Side-chain substitutions in a minibinder for Mini-ribonuclease 3

The starting design is a helical minibinder of 92 residues that rests its third and fourth helices against Mini-ribonuclease 3 from an unclassified Paenibacillus. All structures here are models, and every effect on binding is judged from the predicted interface, without measurement.

Target sequence: MTGHLDNGDGSEVVVSGVNPLALHHPPKKSGLVNPVVLAYMGDAVFELLVRQYLISLPNNKSHHLHKEATKMVSAKAQRELLERWLPHLTEEESDIVRRGRNTKSGAPPKNADPADYRKATALECLVGYLYFEGRLERLGELFHIALADRE

Starting binder sequence: MSFDEELDDFIDSFARQYGLSPDTKERLRDASRRFVEDFAGSSADFDDAFDDFSRSVFDNLGEDDEEYNDAIWRFLRHFMVFLILYAERNNQ

The predicted pose of the binder on its target:
């Protein structure tokens, strides 16, 4: 995806799909990284997307922003969003989700729906994967699905 | 830096970043340290041992509060990642 072209002045040409924030990559190919580690990064990336969105809204009260962000990043919200993503995923993306859902990442609370935490982990695994692959446009497309019900 | 120092730094940093009460922080520290000591002395499968640990943490600290339980769940995932990355650095 990333192109490197010499344009004669020593500058590197930045092509579509380059992620300038991907300063460091895990020492493995993204598909070989432990799904829990991918989800660790996906947690941060998903929260970044949520906070960017919330700040763009006309409501400036800080405790409303925190409450709304917490709600949007909850395990239940992430599970529901993943279910809406599923029919739109490529085979590659579906494989990453399946691996994230099937990874053992600790038993959930006894009174919680177990699917919430497994699917939340799967969503974050895919987000982390796409982030390290430099597929920011794809992340934006998927995140937009989260916003559709709010319009 | 020793493992114990790295573990303490991880727990202190997590608690600051996510606003854990001092009581919750110290209970998580005690539980995490005990898990590491017990697991290091065993031949148990890591994933199974971690599931048992997670169940114990929720049994002892869990509440009927979704936000609090999500915070504990996030701690457990970050702790698992801390352990995985520590092991990878020291097995290379």
């Amino acid at each position: 995806m990333t192109g490197h072209l010499d344009n004669g002045d020593g500058s590197e040409v930045v092509v579509s799909g380059v992620n300038p924030l991907a300063l460091h990559h895990p020492p493995k190919k993204s598909g070989l990284v432990n799904p829990v580690v991918l989800a660790y990064m996906g947690d941060a990336v998903f929260e970044l997307l949520v906070r960017q969105y919330l700040i763009s809204l006309p409501n400036n009260k800080s405790h409303h922003l925190h409450k709304e962000a917490t709600k949007m990043v909850s395990a239940k919200a992430q599970r529901e969003l993943l279910e809406r993503w599923l029919p739109h995923l490529t085979e590659e993306e579906s494989d990453i989700v399946r691996r994230g859902r099937n990874t053992k990442s600790g038993a959930p609370p006894k009174n919680a729906d177990p699917a919430d935490y497994r699917k939340a982990t799967a969503l974050e695994c895919l987000v982390g994967y796409l982030y390290f692959e430099g597929r920011l446009e794809r992340l934006g497309e998927l995140f937009h699905i989260a916003l559709a019900d709010r319009e | 830096m020793s493992f114990d120092e790295e573990l303490d730094d991880f727990i202190d940093s997590f608690a600051r970043q996510y606003g854990l009460s001092p009581d919750t922080k110290e209970r998580l520290r005690d539980a995490s340290r005990r898990f590491v000591e017990d697991f290091a002395g065993s031949s148990a499968d890591f994933d199974d041992a971690f599931d048992d640990f997670s169940r114990s943490v929720f049994d002892n600290l869990g509440e009927d509060d979704e936000e609090y339980n999500d915070a504990i769940w996030r701690f457990l995932r970050h702790f698992m990642v801390f352990l995985i990355l520590y092991a990878e650095r020291n097995n290379q």

The binder's third helix follows the target loop from Lys104 to Pro109. Its fourth crosses the target's Val36, Val37 and Tyr40 and forms salt bridges with Asp43, Glu124 and Lys28. Substitutions are always in the binder, and each variant is built on and compared with the running best, initially this design.

The first variant is D51S/D70E. Asp51 hydrogen-bonds to the target backbone at Gly106 and Ala107, and Asp70 to target Tyr117 and the Ala75 backbone. The modelled interface deteriorates. Ser51 only grazes the loop and Glu70 rests against target Ser74, so the lost hydrogen bonds are a likely cause.

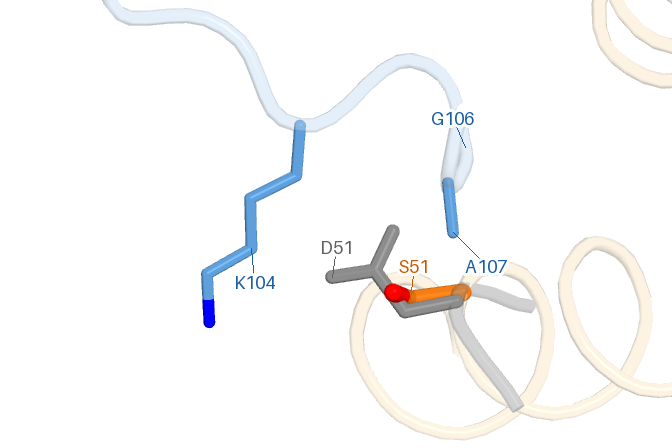
D51S beside target Lys104, Gly106 and Ala107, with the old side chain gray, the new one orange and target residues blue. These views use one predicted model apiece and draw its polar contacts as dashes; only those that persist from model to model count as bonds in the text.

D30A/F50H/D51E changes Asp51 along with Phe50, which lies against target Ser105 and Gly106, and Asp30, which has no steady contact. Predicted binding tightens, and this becomes the running best. Ala30 stays clear of the target, His50 hardly reaches it and Glu51 touches its Ala107. A new hydrogen bond from binder Tyr18 to target Asp43 may help, but the substituted residues' own contacts do not explain the gain.

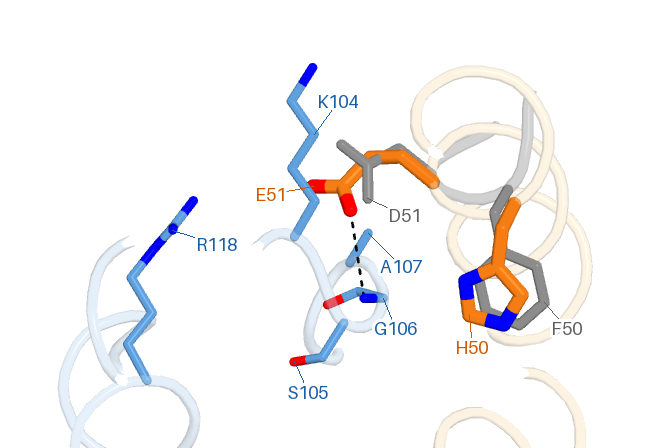
D51E and F50H with target Lys104 to Ala107 and Arg118.

R55L/E67Y/W73L/R77H replaces the residues touching target Ala107 (Arg55), Thr70 (Glu67), and Tyr117 and Ala120 (Trp73), plus Arg77, which bonds to target Thr121 and Glu124. The modelled interface deteriorates sharply. No reliable binding arrangement emerges, so the damage cannot be traced to particular contacts.

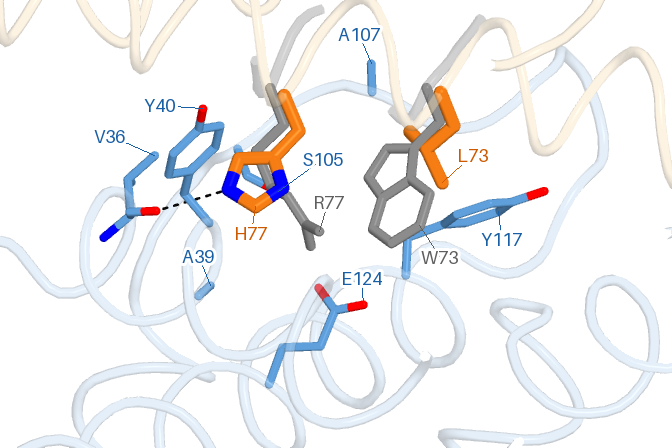
R77H and W73L among target residues including Val36, Tyr117 and Glu124.

In H78N/V81A, the outgoing His78 touches target Tyr40 and hydrogen-bonds to Asp43, while Val81 meets Val36, Val37 and Tyr40. The modelled interface improves, and both substitutions are kept. Asn78 still touches Tyr40 and Ala81 retains all three partners, while binder Ile84 and Leu85 now reach target Val37 and Tyr40, respectively. Smaller side chains may let the helix settle closer to this hydrophobic patch.

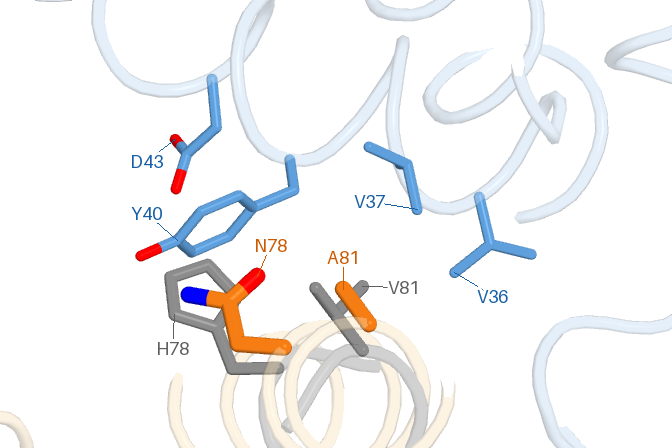
V81A and H78N against target Val36, Val37, Tyr40 and Asp43.

E66D/R77L/M80L alters the noncontacting Glu66, the salt-bridging Arg77, and Met80, which touches target Val36, Lys104 and Ser105. This variant is predicted to bind much more weakly. Leu80 keeps two partners, but Leu77 only brushes its surroundings. Leucine can neither hydrogen-bond to target Thr121 nor pair with Glu124, which probably matters.

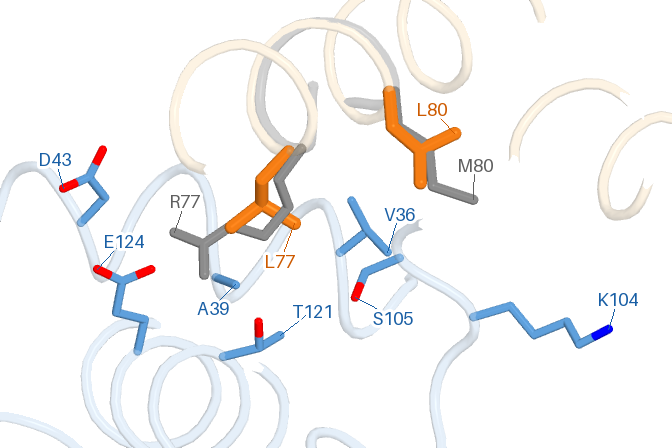
R77L and M80L near target Val36, Lys104, Ser105, Thr121 and Glu124.

E67H/R74Q/R77Q changes Glu67, beside target Thr70, and two arginines: Arg74 pairs with target Asp43 and Glu124, and Arg77 with Glu124. Predicted binding is again far weaker. His67 keeps its contact, Gln74 merely touches Asp43, and Gln77 hydrogen-bonds to target Ser105. Neutral amides apparently cannot replace positive charge at this acidic site.

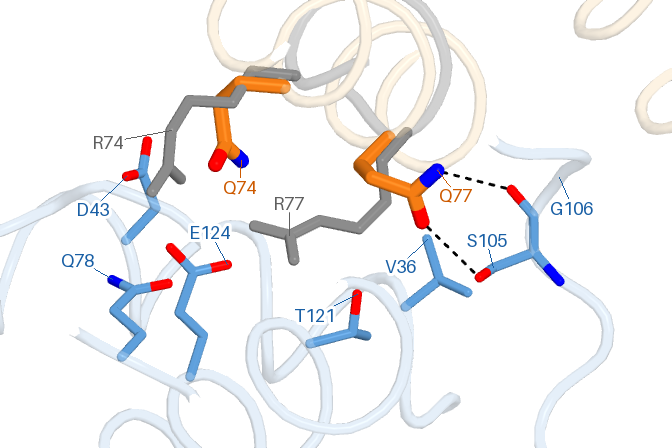
R77Q and R74Q with target residues including Asp43, Ser105 and Glu124.

E51Y/D70Y puts tyrosines in place of Glu51, on the target loop, and Asp70, which hydrogen-bonds to target Ala75 and Tyr117. The modelled interface deteriorates. Both rings find several neighbors, and Tyr70 bonds to target Gln78, but the original hydrogen bonds disappear, as does one from binder Arg74 to the target's Val73 backbone. Extra bulk seems poor compensation.

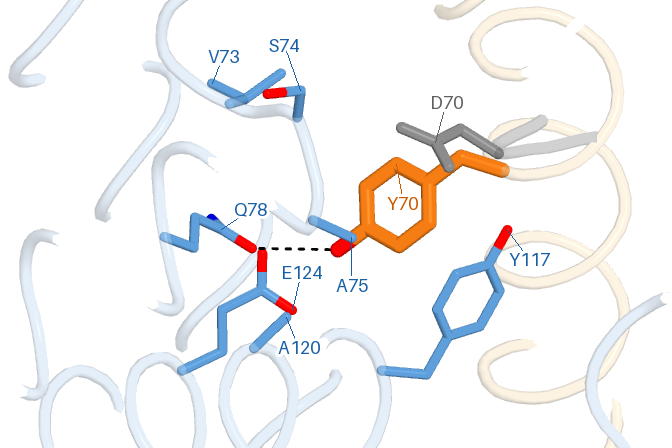
D70Y near target Ser74, Ala75, Gln78 and Tyr117.

R55K/E67L/A81P/E88Q alters residues facing target Ala107, Thr70, the hydrophobic patch and Lys28, in that order. The design is predicted to bind more weakly. Lys55 and Pro81 keep their partners, but Leu67 scarcely touches the target and Gln88 loses the Lys28 salt bridge. Proline may also distort the helix, since it lacks a backbone NH.

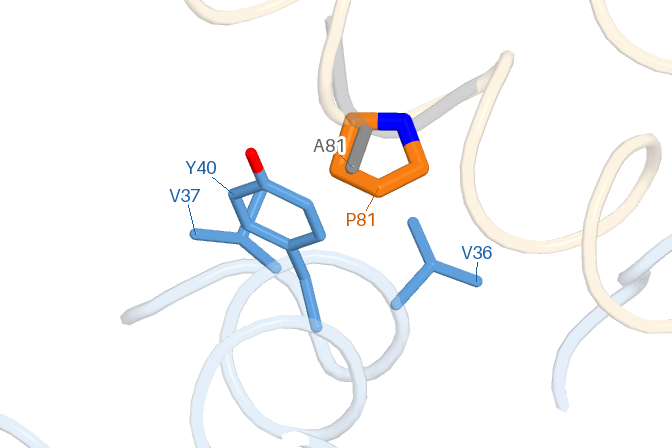
A81P against target Val36, Val37 and Tyr40.

D4N/Y18R/G62Q/M80K replaces the noncontacting Asp4 and Gly62, along with Tyr18, hydrogen-bonded to target Asp43, and Met80, beside target Val36 and Lys104. The modelled interface improves, making this the running best. Asn4 remains uninvolved, Arg18 forms a salt bridge with Asp43, and Gln62 and Lys80 hydrogen-bond to the target backbone at Lys110 and Lys104, respectively. Any of these polar links could contribute.

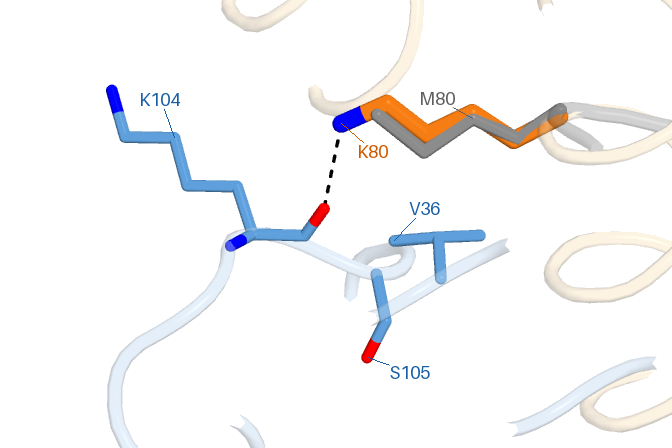
M80K beside target Val36, Lys104 and Ser105.

A81R/L85F enlarges two residues that both touch target Val37 and Tyr40. Predicted binding weakens greatly. Arg81 loses Val37, Phe85 loses Tyr40, and binder Glu51 gives up several loop contacts. Crowding, or charge on a hydrophobic surface, may displace the binder.

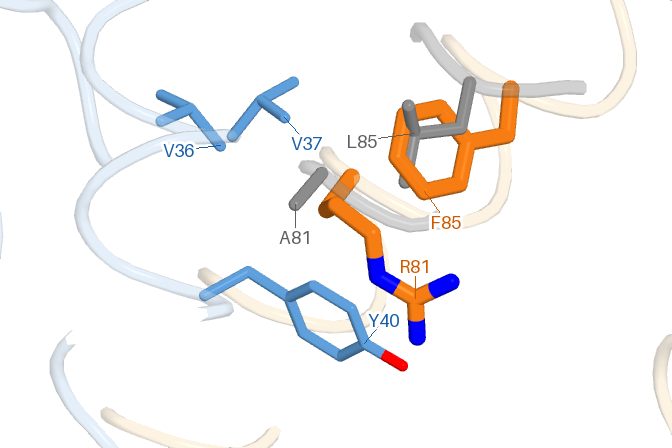
A81R and L85F at target Val36, Val37 and Tyr40.

F10W/S54N changes Phe10, which grazes target Tyr40, and Ser54, which lies against target Gly106 and Ala107. The modelled interface is essentially unchanged, and the running best stands. Trp10 hydrogen-bonds to Tyr40 and Asn54 to the Ala107 backbone, but binder Glu51 loses its bond to Gly106, perhaps offsetting the gains.

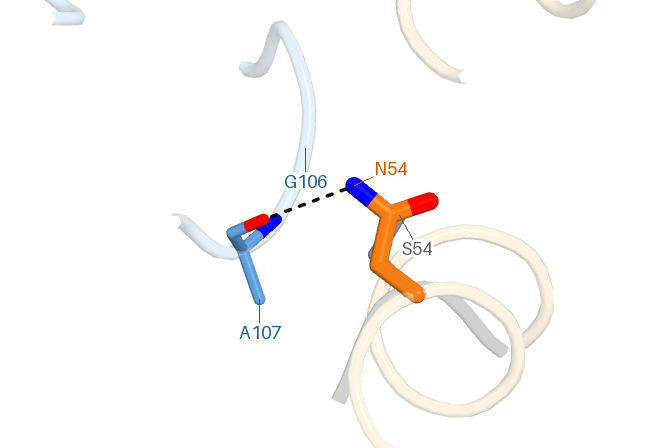
S54N beside target Gly106 and Ala107.

Q62E/L85D/E88W replaces Gln62, at target Pro109 and Lys110, Leu85, on the hydrophobic patch, and Glu88, paired with target Lys28. The modelled interface deteriorates. Neither new acid holds a steady contact, and Trp88 leans on target Pro27 and Lys28 without a salt bridge. Aspartate is probably ill suited to the nonpolar surface that leucine covered.

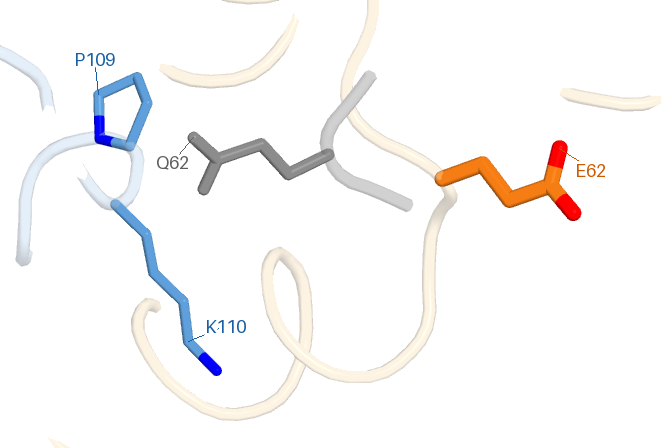
Q62E near target Pro109 and Lys110.

D47K/W73V/R74N affects Asp47, against target Lys104, Trp73, against target Tyr117, and Arg74, which bonds to target Asp43, Glu124, Gln78 and Val73. Much weaker binding is predicted. The binder cannot be placed with confidence, though charge repulsion, lost aromatic contact and lost salt bridges are all plausible causes.

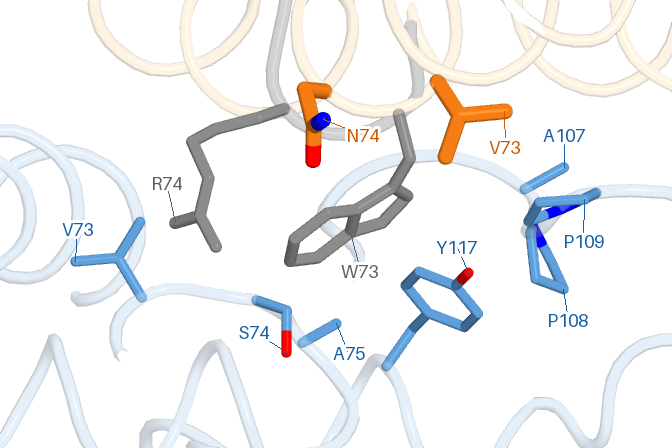
W73V and R74N laid onto the earlier design's pose, near target residues including Val73, Pro109 and Tyr117.

F10M/E51N/R77T substitutes the marginal Phe10, Glu51, bonded to the target's Gly106 and Ala107 backbone, and Arg77, bonded to its Thr121 and Glu124. The variant is predicted to bind more weakly. Met10 has no steady partner, Asn51 holds only Ala107, and Thr77 just skims target Val36, apparently too short to reach arginine's polar partners.

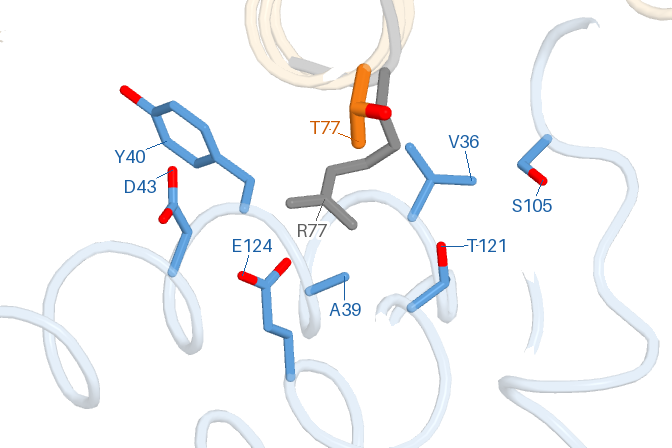
R77T with target residues including Val36, Thr121 and Glu124.

R18Y/E51K/D70E/R77W changes the arginines paired with target Asp43 and Glu124, and the acids bonded to the target's loop and Ala75 backbone. The modelled interface deteriorates severely. No dependable pose remains, possibly because so many polar anchors change together.

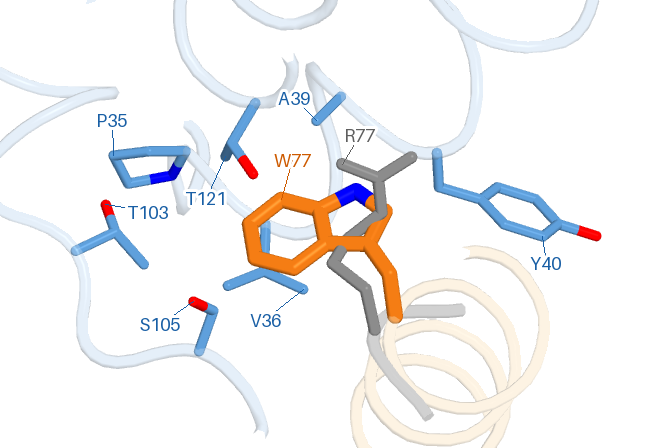
R77W among target residues including Val36, Tyr40, Ser105 and Thr121.

R55D/E67P/R77A replaces Arg55 at target Ala107, Glu67 at target Thr70, and Arg77 at target Thr121 and Glu124. Predicted binding falls steeply. Asp55 keeps its contact, Pro67 has no steady one, and Ala77 touches only target Ser105. Every variant lacking Arg77 fares worse, suggesting that its reach and charge matter, although none changes it alone.

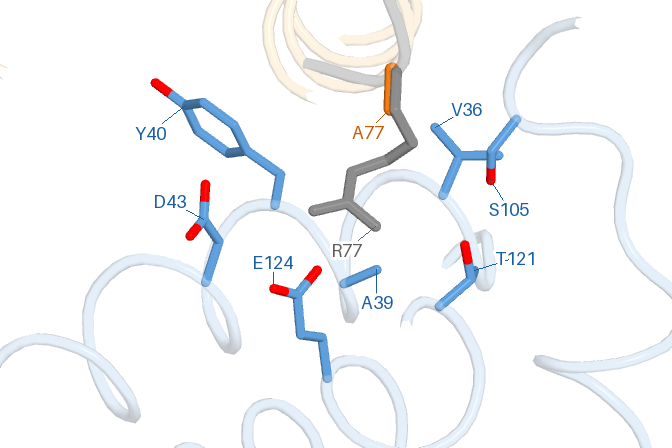
R77A with target residues including Ser105, Thr121 and Glu124.

The best design overall combines D30A/F50H/D51E, H78N/V81A and D4N/Y18R/G62Q/M80K. Its modelled interface is confident and far better than the starting one.

Final binder sequence: MSFNEELDDFIDSFARQRGLSPDTKERLRAASRRFVEDFAGSSADFDDAHEDFSRSVFDNLQEDDEEYNDAIWRFLRNFKAFLILYAERNNQ

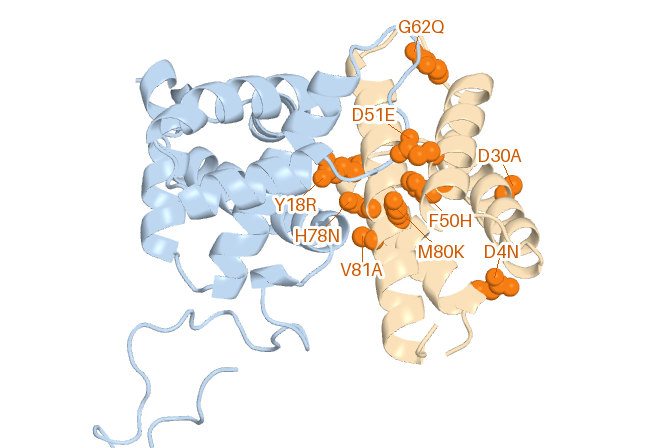
The final complex, with the target pale blue, the binder pale orange and side chains that differ from the start as orange spheres.

For this target, the predictions favor long, positive side chains at the acidic Asp43 and Glu124, supplied by binder Arg74, Arg77 and Arg18. At the target's Val36, Val37 and Tyr40, they favor a small residue at binder position 81, with Asn78 nearby and aliphatic Ile84 and Leu85. The target's loop from Lys104 to Lys110 suits backbone hydrogen bonds from binder Glu51, Gln62 and Lys80, and acids such as Asp48 and Asp59 opposite its lysines. Binder Asp70, Trp73 and Glu88 complete the interface at target Ala75, Tyr117 and Lys28. Because substitutions come in groups, these preferences are inferences, but the predictions argue against replacing Arg74 or Arg77, lengthening Asp70, placing proline in the fourth helix, or bringing bulk or charge onto the hydrophobic patch at positions 81 and 85.